Shaping a nanobody against a LytTr domain

A glutamate flanked by two valines marks this site on the LytTr DNA-binding domain-containing protein from Arcicella, placing a negative charge in an otherwise hydrophobic stretch of strand. The binder is a nanobody of 126 residues. Every structure and every verdict on binding here comes from calculation, not experiment.

Target sequence: MQKTIANLFGMPLILGNKVKYYTNEILYFEGDINYTWIHFKSGQSKIVAHTLLFIQQKTESENFTRISRKHLVNRKFIVEVGSDYVVLANKTVLPIARRRRRNFLLGE

Starting nanobody: QVQLVESGGGLVQAGDSLRLSCAASGRTSSRLLMGWFRQALGKEREFVAVINRLFGDTYYTDSVKGRFTISRDNAKNTVYLQMNSLKPEDTAVYYCARDLGRADPGSFYETEDTYWGQGTQVTVSS

Folding the sequences together gives this model.
Amino acid sequence: MQKTIANLFGMPLILGNKVKYYTNEILYFEGDINYTWIHFKSGQSKIVAHTLLFIQQKTESENFTRISRKHLVNRKFIVEVGSDYVVLANKTVLPIARRRRRNFLLGE
Amino acid sequence: QVQLVESGGGLVQAGDSLRLSCAASGRTSSRLLMGWFRQALGKEREFVAVINRLFGDTYYTDSVKGRFTISRDNAKNTVYLQMNSLKPEDTAVYYCARDLGRADPGSFYETEDTYWGQGTQVTVSS
């Protein structure tokens, strides 16, 4: 079975101009008021002039999950979950907002 | 200290079904990726199926898609592999693995944190 390029990189995410961002390359988004940082699995980051809410809506079908007011995370790269945090494949640790913690319990 | 106990292996005929279970005991793990690998005589260990215990997402090697189903019961800290329509080429020792690493897109591998079970033999006769 052959995989397509989209299966390797994920779907293109277009946030304006000509620049495409591929969802399988993105670990998480970090909101900064009216801007959002894109954190790539390469370790690089890029800032875009869109709110985290706008990005959440654009990525609704791409397995991203909101863990706090500040963080929208690619769930494909969550490898560990604690009581109030997630750990990503690159070892980054991000906190889970109190009201969202029940969505990340391994029991029920 | 985490201990993994596999069960459910055995000798069956081609076309039969088996259900493997892997129960984890010891300290609660916060790691999400758990699954099954297999090793046939004279071959390297290969990925069979993996489940993300939090989100329930499943992944399968191509040769078992449509025949094998991985599932979990987080309350029992147990992962299952339902193996249907078994073929002689499915004959192998099946190992449960926990705390697997992931290299996107959909590669799963052993890390220094990975725990393995003892293995359970599955033999499918023609």

Residues are numbered sequentially along each chain, without an antibody numbering scheme. At the start, binder S30 and L32 in CDR1 form backbone hydrogen bonds with target V81 and V79, and binder R31 makes a salt bridge with the glutamate between them, E80. CDR2 covers nearby hydrophobic residues and target R75, while CDR3 reaches target K76. Each round mutates the baseline, the best design so far, and is compared with it.

The first round changes L to R at position 32 and F to Q at position 55. Predicted binding is much weaker. Binder L32 rests against target I78 through V81 and L106, and binder F55 against target R75, I78 and F104. The variant has no reliable pose, plausibly because both mutations put polar groups on a largely hydrophobic surface.

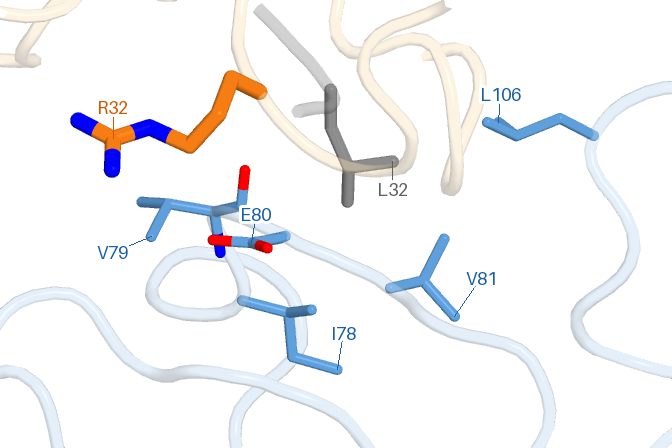
L to R at position 32, overlaid on the earlier pose near target I78 to V81 and L106, with the old side chain gray, the new one orange and target residues blue. Here and below, any dashes link polar atoms that lie close in one sampled model; the text follows the consensus of the predictions, so the two can differ.

Round two combines S to I at position 30, L to V at 54 and F to V at 55, and comes out far behind in the prediction. Binder S30 hydrogen bonds to target E80, and binder L54 lies on target V81, F104 and L106. Isoleucine lacks the hydroxyl, and the shorter valines may not reach their partners, but no dependable model emerges to show this.

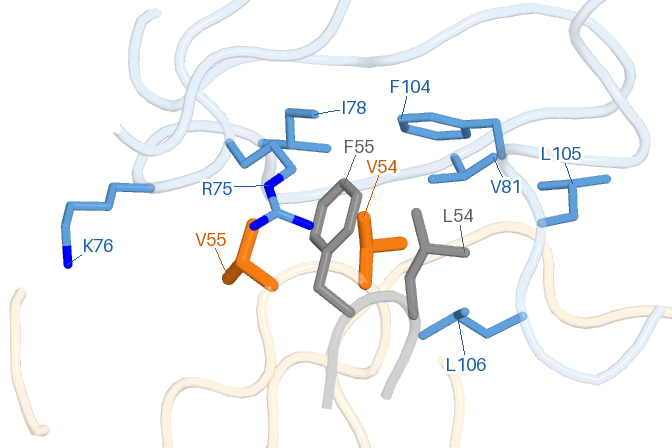
L to V at position 54 and F to V at 55, near target R75, I78, V81, F104 and L106.

Round three makes N to D at position 52, L to V at 54 and D to R at 57. Computed binding goes down sharply. Binder N52 only grazes target R75 and I78, whereas binder D57 forms a salt bridge with R75. The new placement is uncertain, though turning that attraction into repulsion is a likely liability.

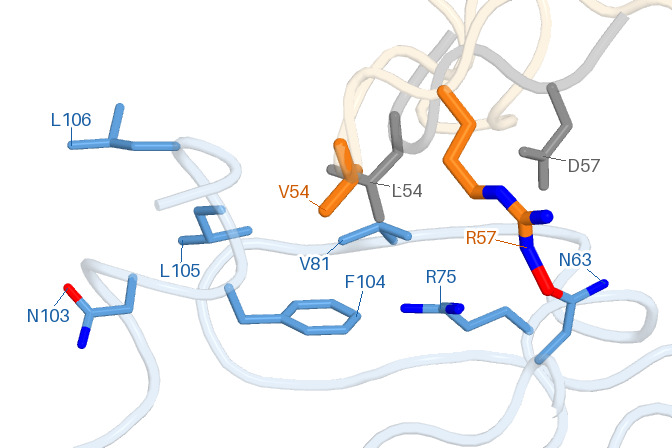
L to V at position 54 and D to R at 57, near target N63, R75, V81 and F104.

With L to F at position 32, D to Y at 104 and P to V at 105, round four is expected to give a much weaker binder. In CDR3, D104 only brushes target K41 and F77, and P105 target N7 and N24. Binder L32 has more to lose, and a ring there may crowd its backbone bond to target V79. No convincing pose is found.

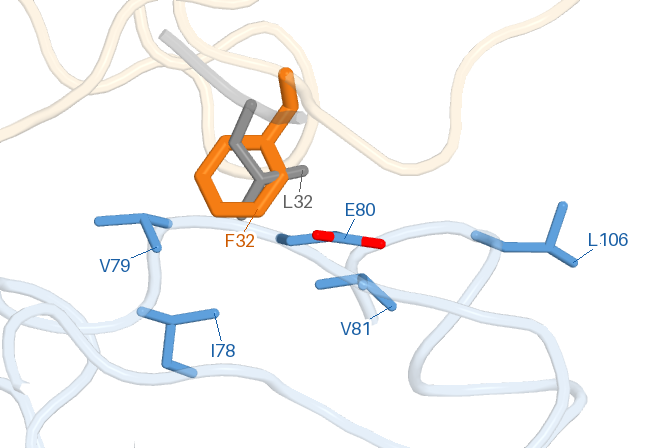
L to F at position 32, beside target I78 to V81 and L106.

Round five tries S to P at position 30 and L to H at 32, a pair predicted to be strongly deleterious. Both positions bond to the target strand through their backbones. Proline has no amide hydrogen and restricts the loop, while histidine brings a polar ring to hydrophobic neighbors. Either could explain why the complex no longer models reliably.

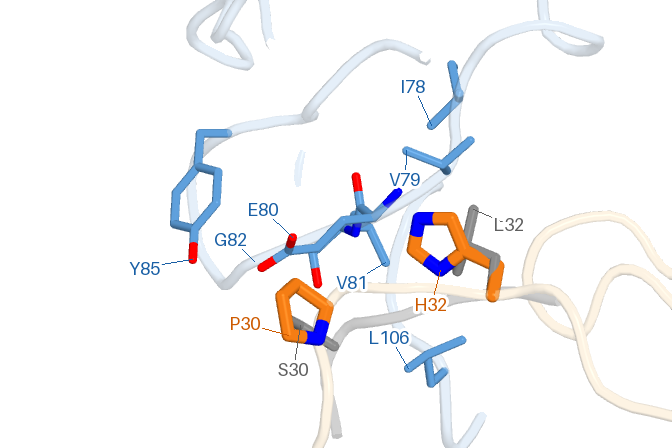
S to P at position 30 and L to H at 32, overlaid on the earlier pose near target V79, E80 and V81.

Round six changes S to G at position 30, R to K at 31 and D to S at 57. Predicted binding is far weaker. The original side chains hold target E80 and R75 through a hydrogen bond and salt bridges. Lysine keeps its charge, but glycine loses the hydroxyl and serine the acid, so the polar anchoring probably suffers. The resulting pose is unresolved.

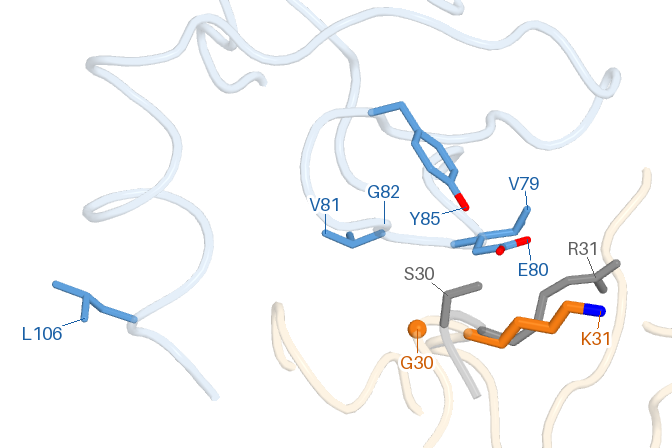
S to G at position 30 and R to K at 31, near target V79, E80 and V81.

In round seven, S to N at position 30 and A to L at 103 come out ahead in the prediction. Binder N30 gives up the hydrogen bond to target E80 but keeps the backbone bond to V81 and lies against both residues. Binder L103 lightly touches target K41 and F77, where alanine had no steady contact. Either gain may contribute, and the serine hydroxyl appears dispensable. This becomes the baseline.

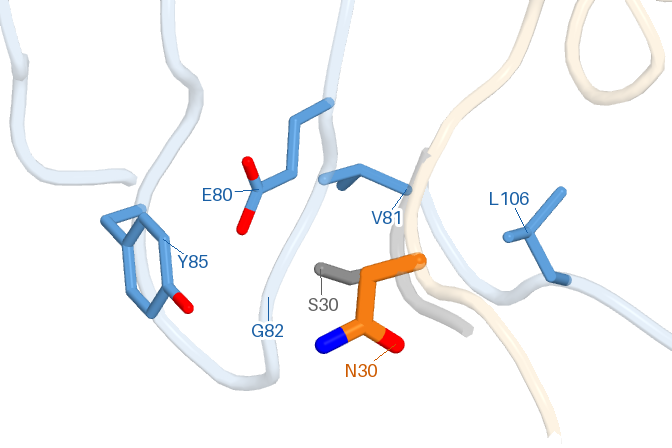
S to N at position 30, beside target E80, V81 and Y85.

Round eight brings L to F at position 32, F to L at 55 and P to L at 105. Computed binding falls steeply, with no trustworthy pose. Binder P105 rests on target N24 and F77 in the baseline, so all three mutations disturb existing contacts. Keeping positions 32 and 55 hydrophobic is apparently not enough, and shape may matter too.

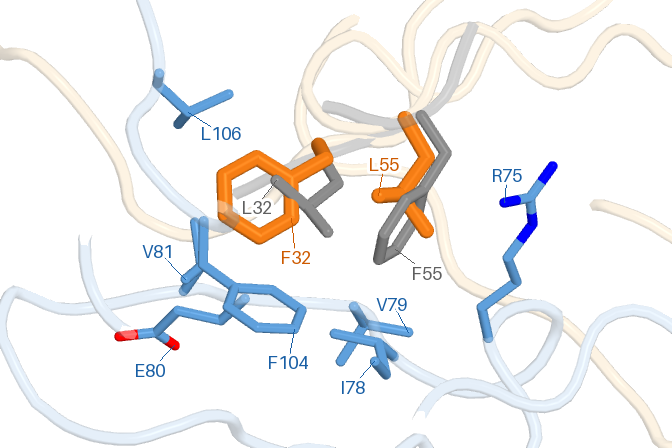
L to F at position 32 and F to L at 55, overlaid on the earlier pose near target R75, I78, V81 and F104.

Round nine pairs N to G at position 30 with L to I at 54 and is expected to bind much more weakly. Both original residues contact target V81. Glycine may loosen the backbone that bonds to it, while isoleucine branches closer to the main chain than leucine and may fit poorly. Without a settled pose, both ideas remain conjecture.

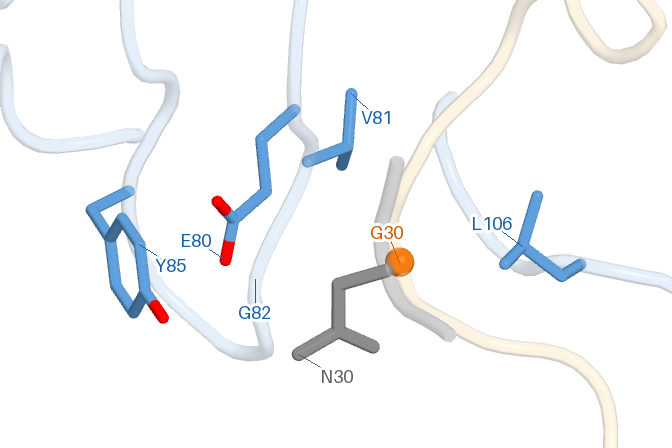
N to G at position 30, beside target E80, V81 and Y85.

Round ten makes N to K at position 30, D to E at 57 and L to V at 103. Predicted binding is weaker. Binder K30 keeps the old contacts and adds a hydrogen bond to target Y85, binder E57 retains the salt bridge with target R75, and binder V103 grazes target F77 but no longer K41. These modest differences do not clearly explain the decline.

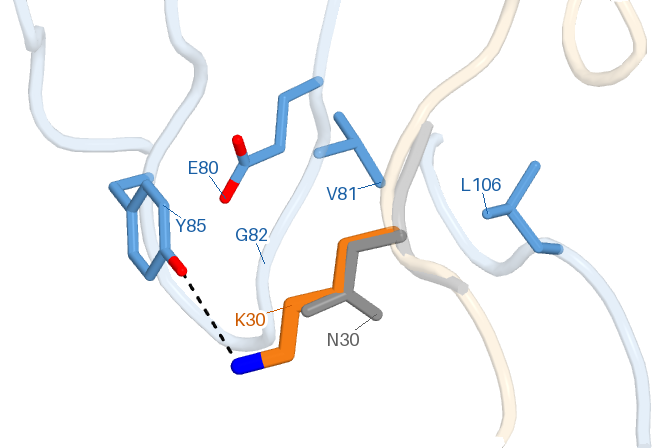
N to K at position 30, beside target E80, V81 and Y85.

Round eleven changes L to V at position 32, R to L at 102 and D to T at 104, and computed binding goes up. Binder V32 touches less of the target but preserves the backbone bond to V79. Binder L102 trades arginine's contacts with target K76 for hydrophobic ones with F77, V79 and A89. Binder T104 replaces a salt bridge to target K41 with a hydrogen bond and removes a negative charge near target E25. The new packing and reduced repulsion may both help, and all three mutations are carried forward.

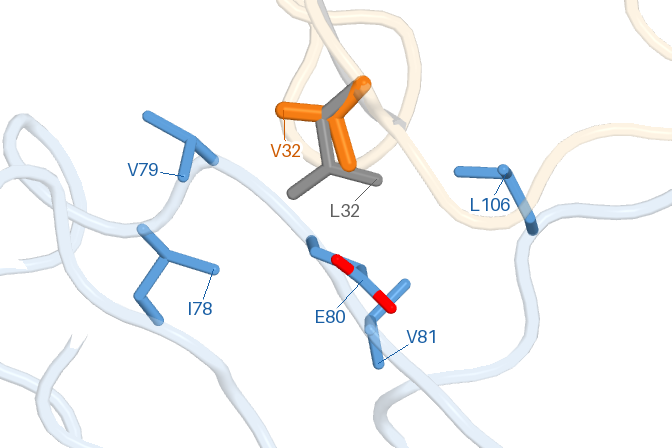
L to V at position 32, beside target I78 to V81 and L106.

Round twelve, with V to L at position 32, R to L at 53 and L to G at 102, comes out far behind in the prediction. Binder R53 loses a side chain that lies on target L106, and glycine at 102 offers nothing to target F77, V79 and A89. The variant cannot be placed with confidence.

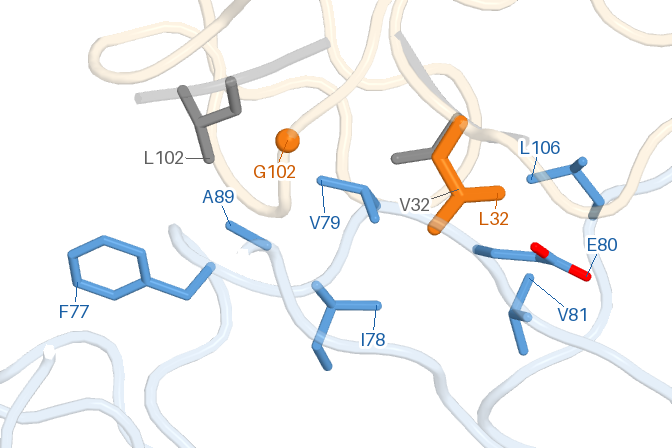
V to L at position 32 and L to G at 102, overlaid on the earlier pose near target F77, V79, V81 and A89.

Round thirteen makes only V to L at position 32 and L to G at 102. Predicted binding is again much weaker and the pose uncertain, so the loss does not require the mutation at 53. Since earlier baselines accommodate leucine at 32, suspicion falls on the missing side chain and added flexibility at 102, though that mutation is never tested alone.

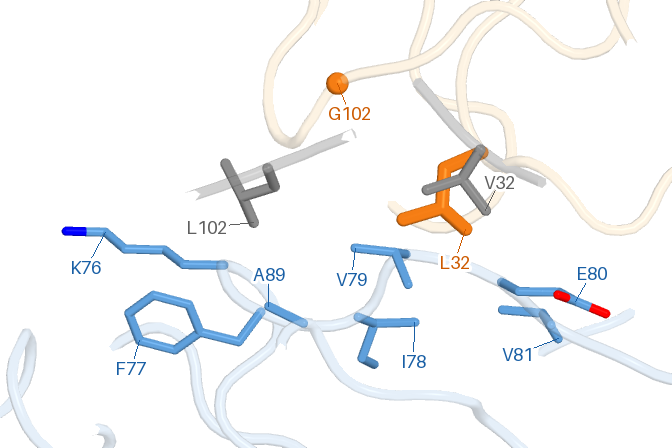
V to L at position 32 and L to G at 102, near target K76, F77, V79 and A89.

Round fourteen introduces N to A at position 30, F to Y at 55 and P to S at 105, together predicted to be beneficial. Binder A30 keeps the backbone bond to target V81. Binder Y55 still covers target R75 and I78, and now meets T65 instead of F104. Binder S105 lets go of target N24, K76 and F77. The pose shifts, bringing binder V32 onto target I78 and V81 and binder L33 onto V79, while binder T104 loses its hydrogen bond to target K41. A closer fit along the strand may explain the gain, and this variant becomes the baseline.

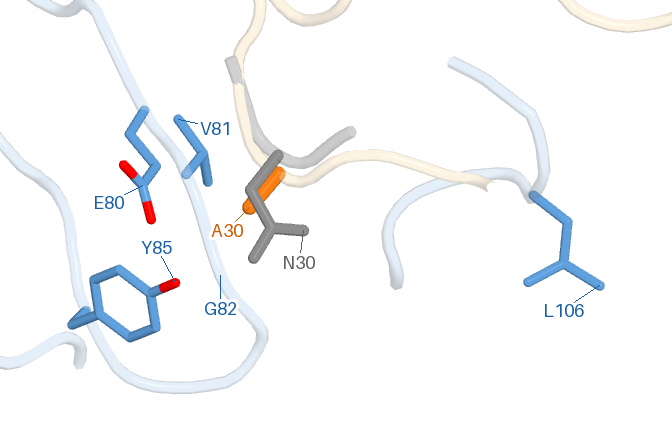
N to A at position 30, beside target E80, V81 and Y85.

Round fifteen tries S to V at position 29 and R to L at 31. Computed binding drops substantially, and no reliable complex emerges. Binder S29 has no steady target contact, but binder R31 lies against target E80. Leucine is plausibly a poor neighbor for that acid.

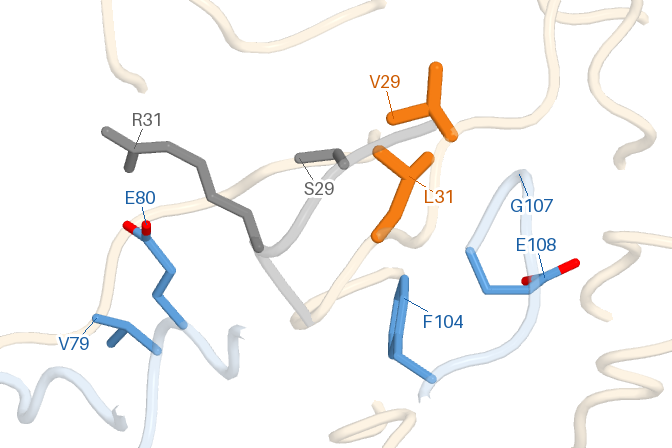
S to V at position 29 and R to L at 31, overlaid on the earlier pose near target V79, E80 and E108.

V to F at position 32 and T to D at 104, in round sixteen, are expected to make a far weaker binder. Binder V32 nestles among target I78, V79 and V81, and binder T104 against target K41, A89 and N90. The new geometry is unclear, but earlier baselines tolerate aspartate at 104, whereas every variant with phenylalanine at 32 fares badly, which points toward crowding.

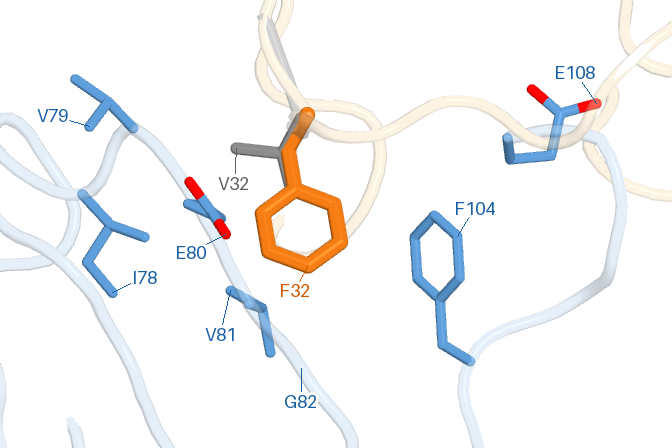
V to F at position 32, overlaid on the earlier pose near target I78 to V81.

Round seventeen changes L to M at position 54 and T to E at 58. Predicted binding is stronger. Binder M54 keeps contact with target V81 but leaves F104, and binder E58 retains the backbone hydrogen bond to target K76, whose positive charge may suit an acid nearby. The pose shifts again: framework F47 of the binder settles on target T4, I5 and A6, while binder L102 leaves target V79 and A89. Neither mutation can be credited alone, and both join the baseline.

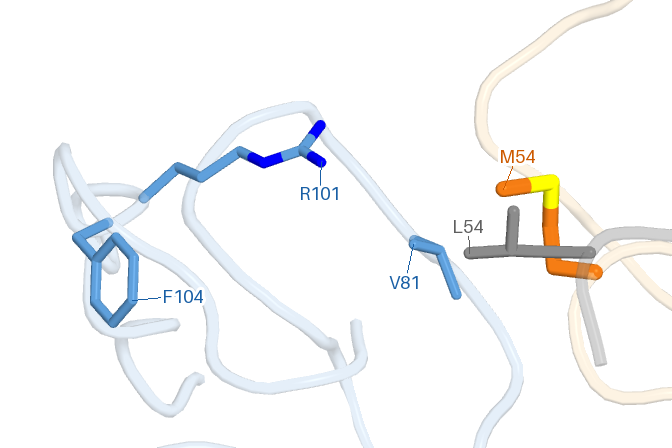
L to M at position 54, near target V81, R101 and F104.

Round eighteen combines L to V at position 33, D to P at 57 and E to G at 110, and is predicted to be highly deleterious. Binder E110 has no steady target contact, but binder L33 rests on target V79, and binder D57 hydrogen bonds to target N63 as well as pairing with R75. Proline can replace neither polar interaction, a likely reason that no credible pose remains.

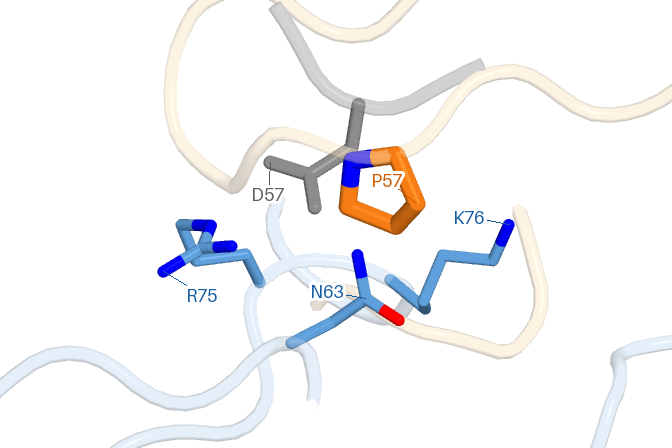
D to P at position 57, overlaid on the earlier pose near target N63, R75 and K76.

The best design overall is that of round seventeen, with a confidently modelled interface and predicted binding far stronger than at the start.

Final nanobody: QVQLVESGGGLVQAGDSLRLSCAASGRTSARVLMGWFRQALGKEREFVAVINRMYGDEYYTDSVKGRFTISRDNAKNTVYLQMNSLKPEDTAVYYCARDLGLLTSGSFYETEDTYWGQGTQVTVSS

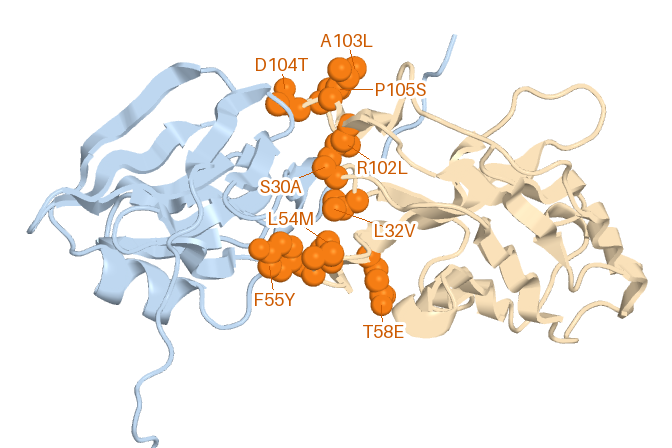
The final complex, with the target pale blue, the binder pale orange and side chains that differ from the start as orange spheres.

The predictions favor a binder whose backbone pairs with target V79 and V81 through positions 32 and 30. They favor alanine or asparagine at binder position 30, arginine at 31 beside target E80, and a compact aliphatic residue at 32, with valine in the best design. In CDR2 they favor methionine or leucine at 54 against target V81, an aromatic ring at 55 over target R75 and I78, and aspartate at 57 for target R75 and N63.

The final model extends beyond this core. Binder E58 and Y59 hydrogen bond to target K76, and binder T104 lies against target K41, A89 and N90. Binder F47, Y59 and F108 gather around target A6, which also bonds to the backbone of binder G106, while binder D62 hydrogen bonds to target N7.

The predictions disfavor rings or charge at binder position 32, glycine or proline at 30, valine or isoleucine at 54, and glycine at 102, along with losing the arginine at 31, the ring at 55 or the acid at 57. Because every round changes several residues, these preferences are inferred from combinations.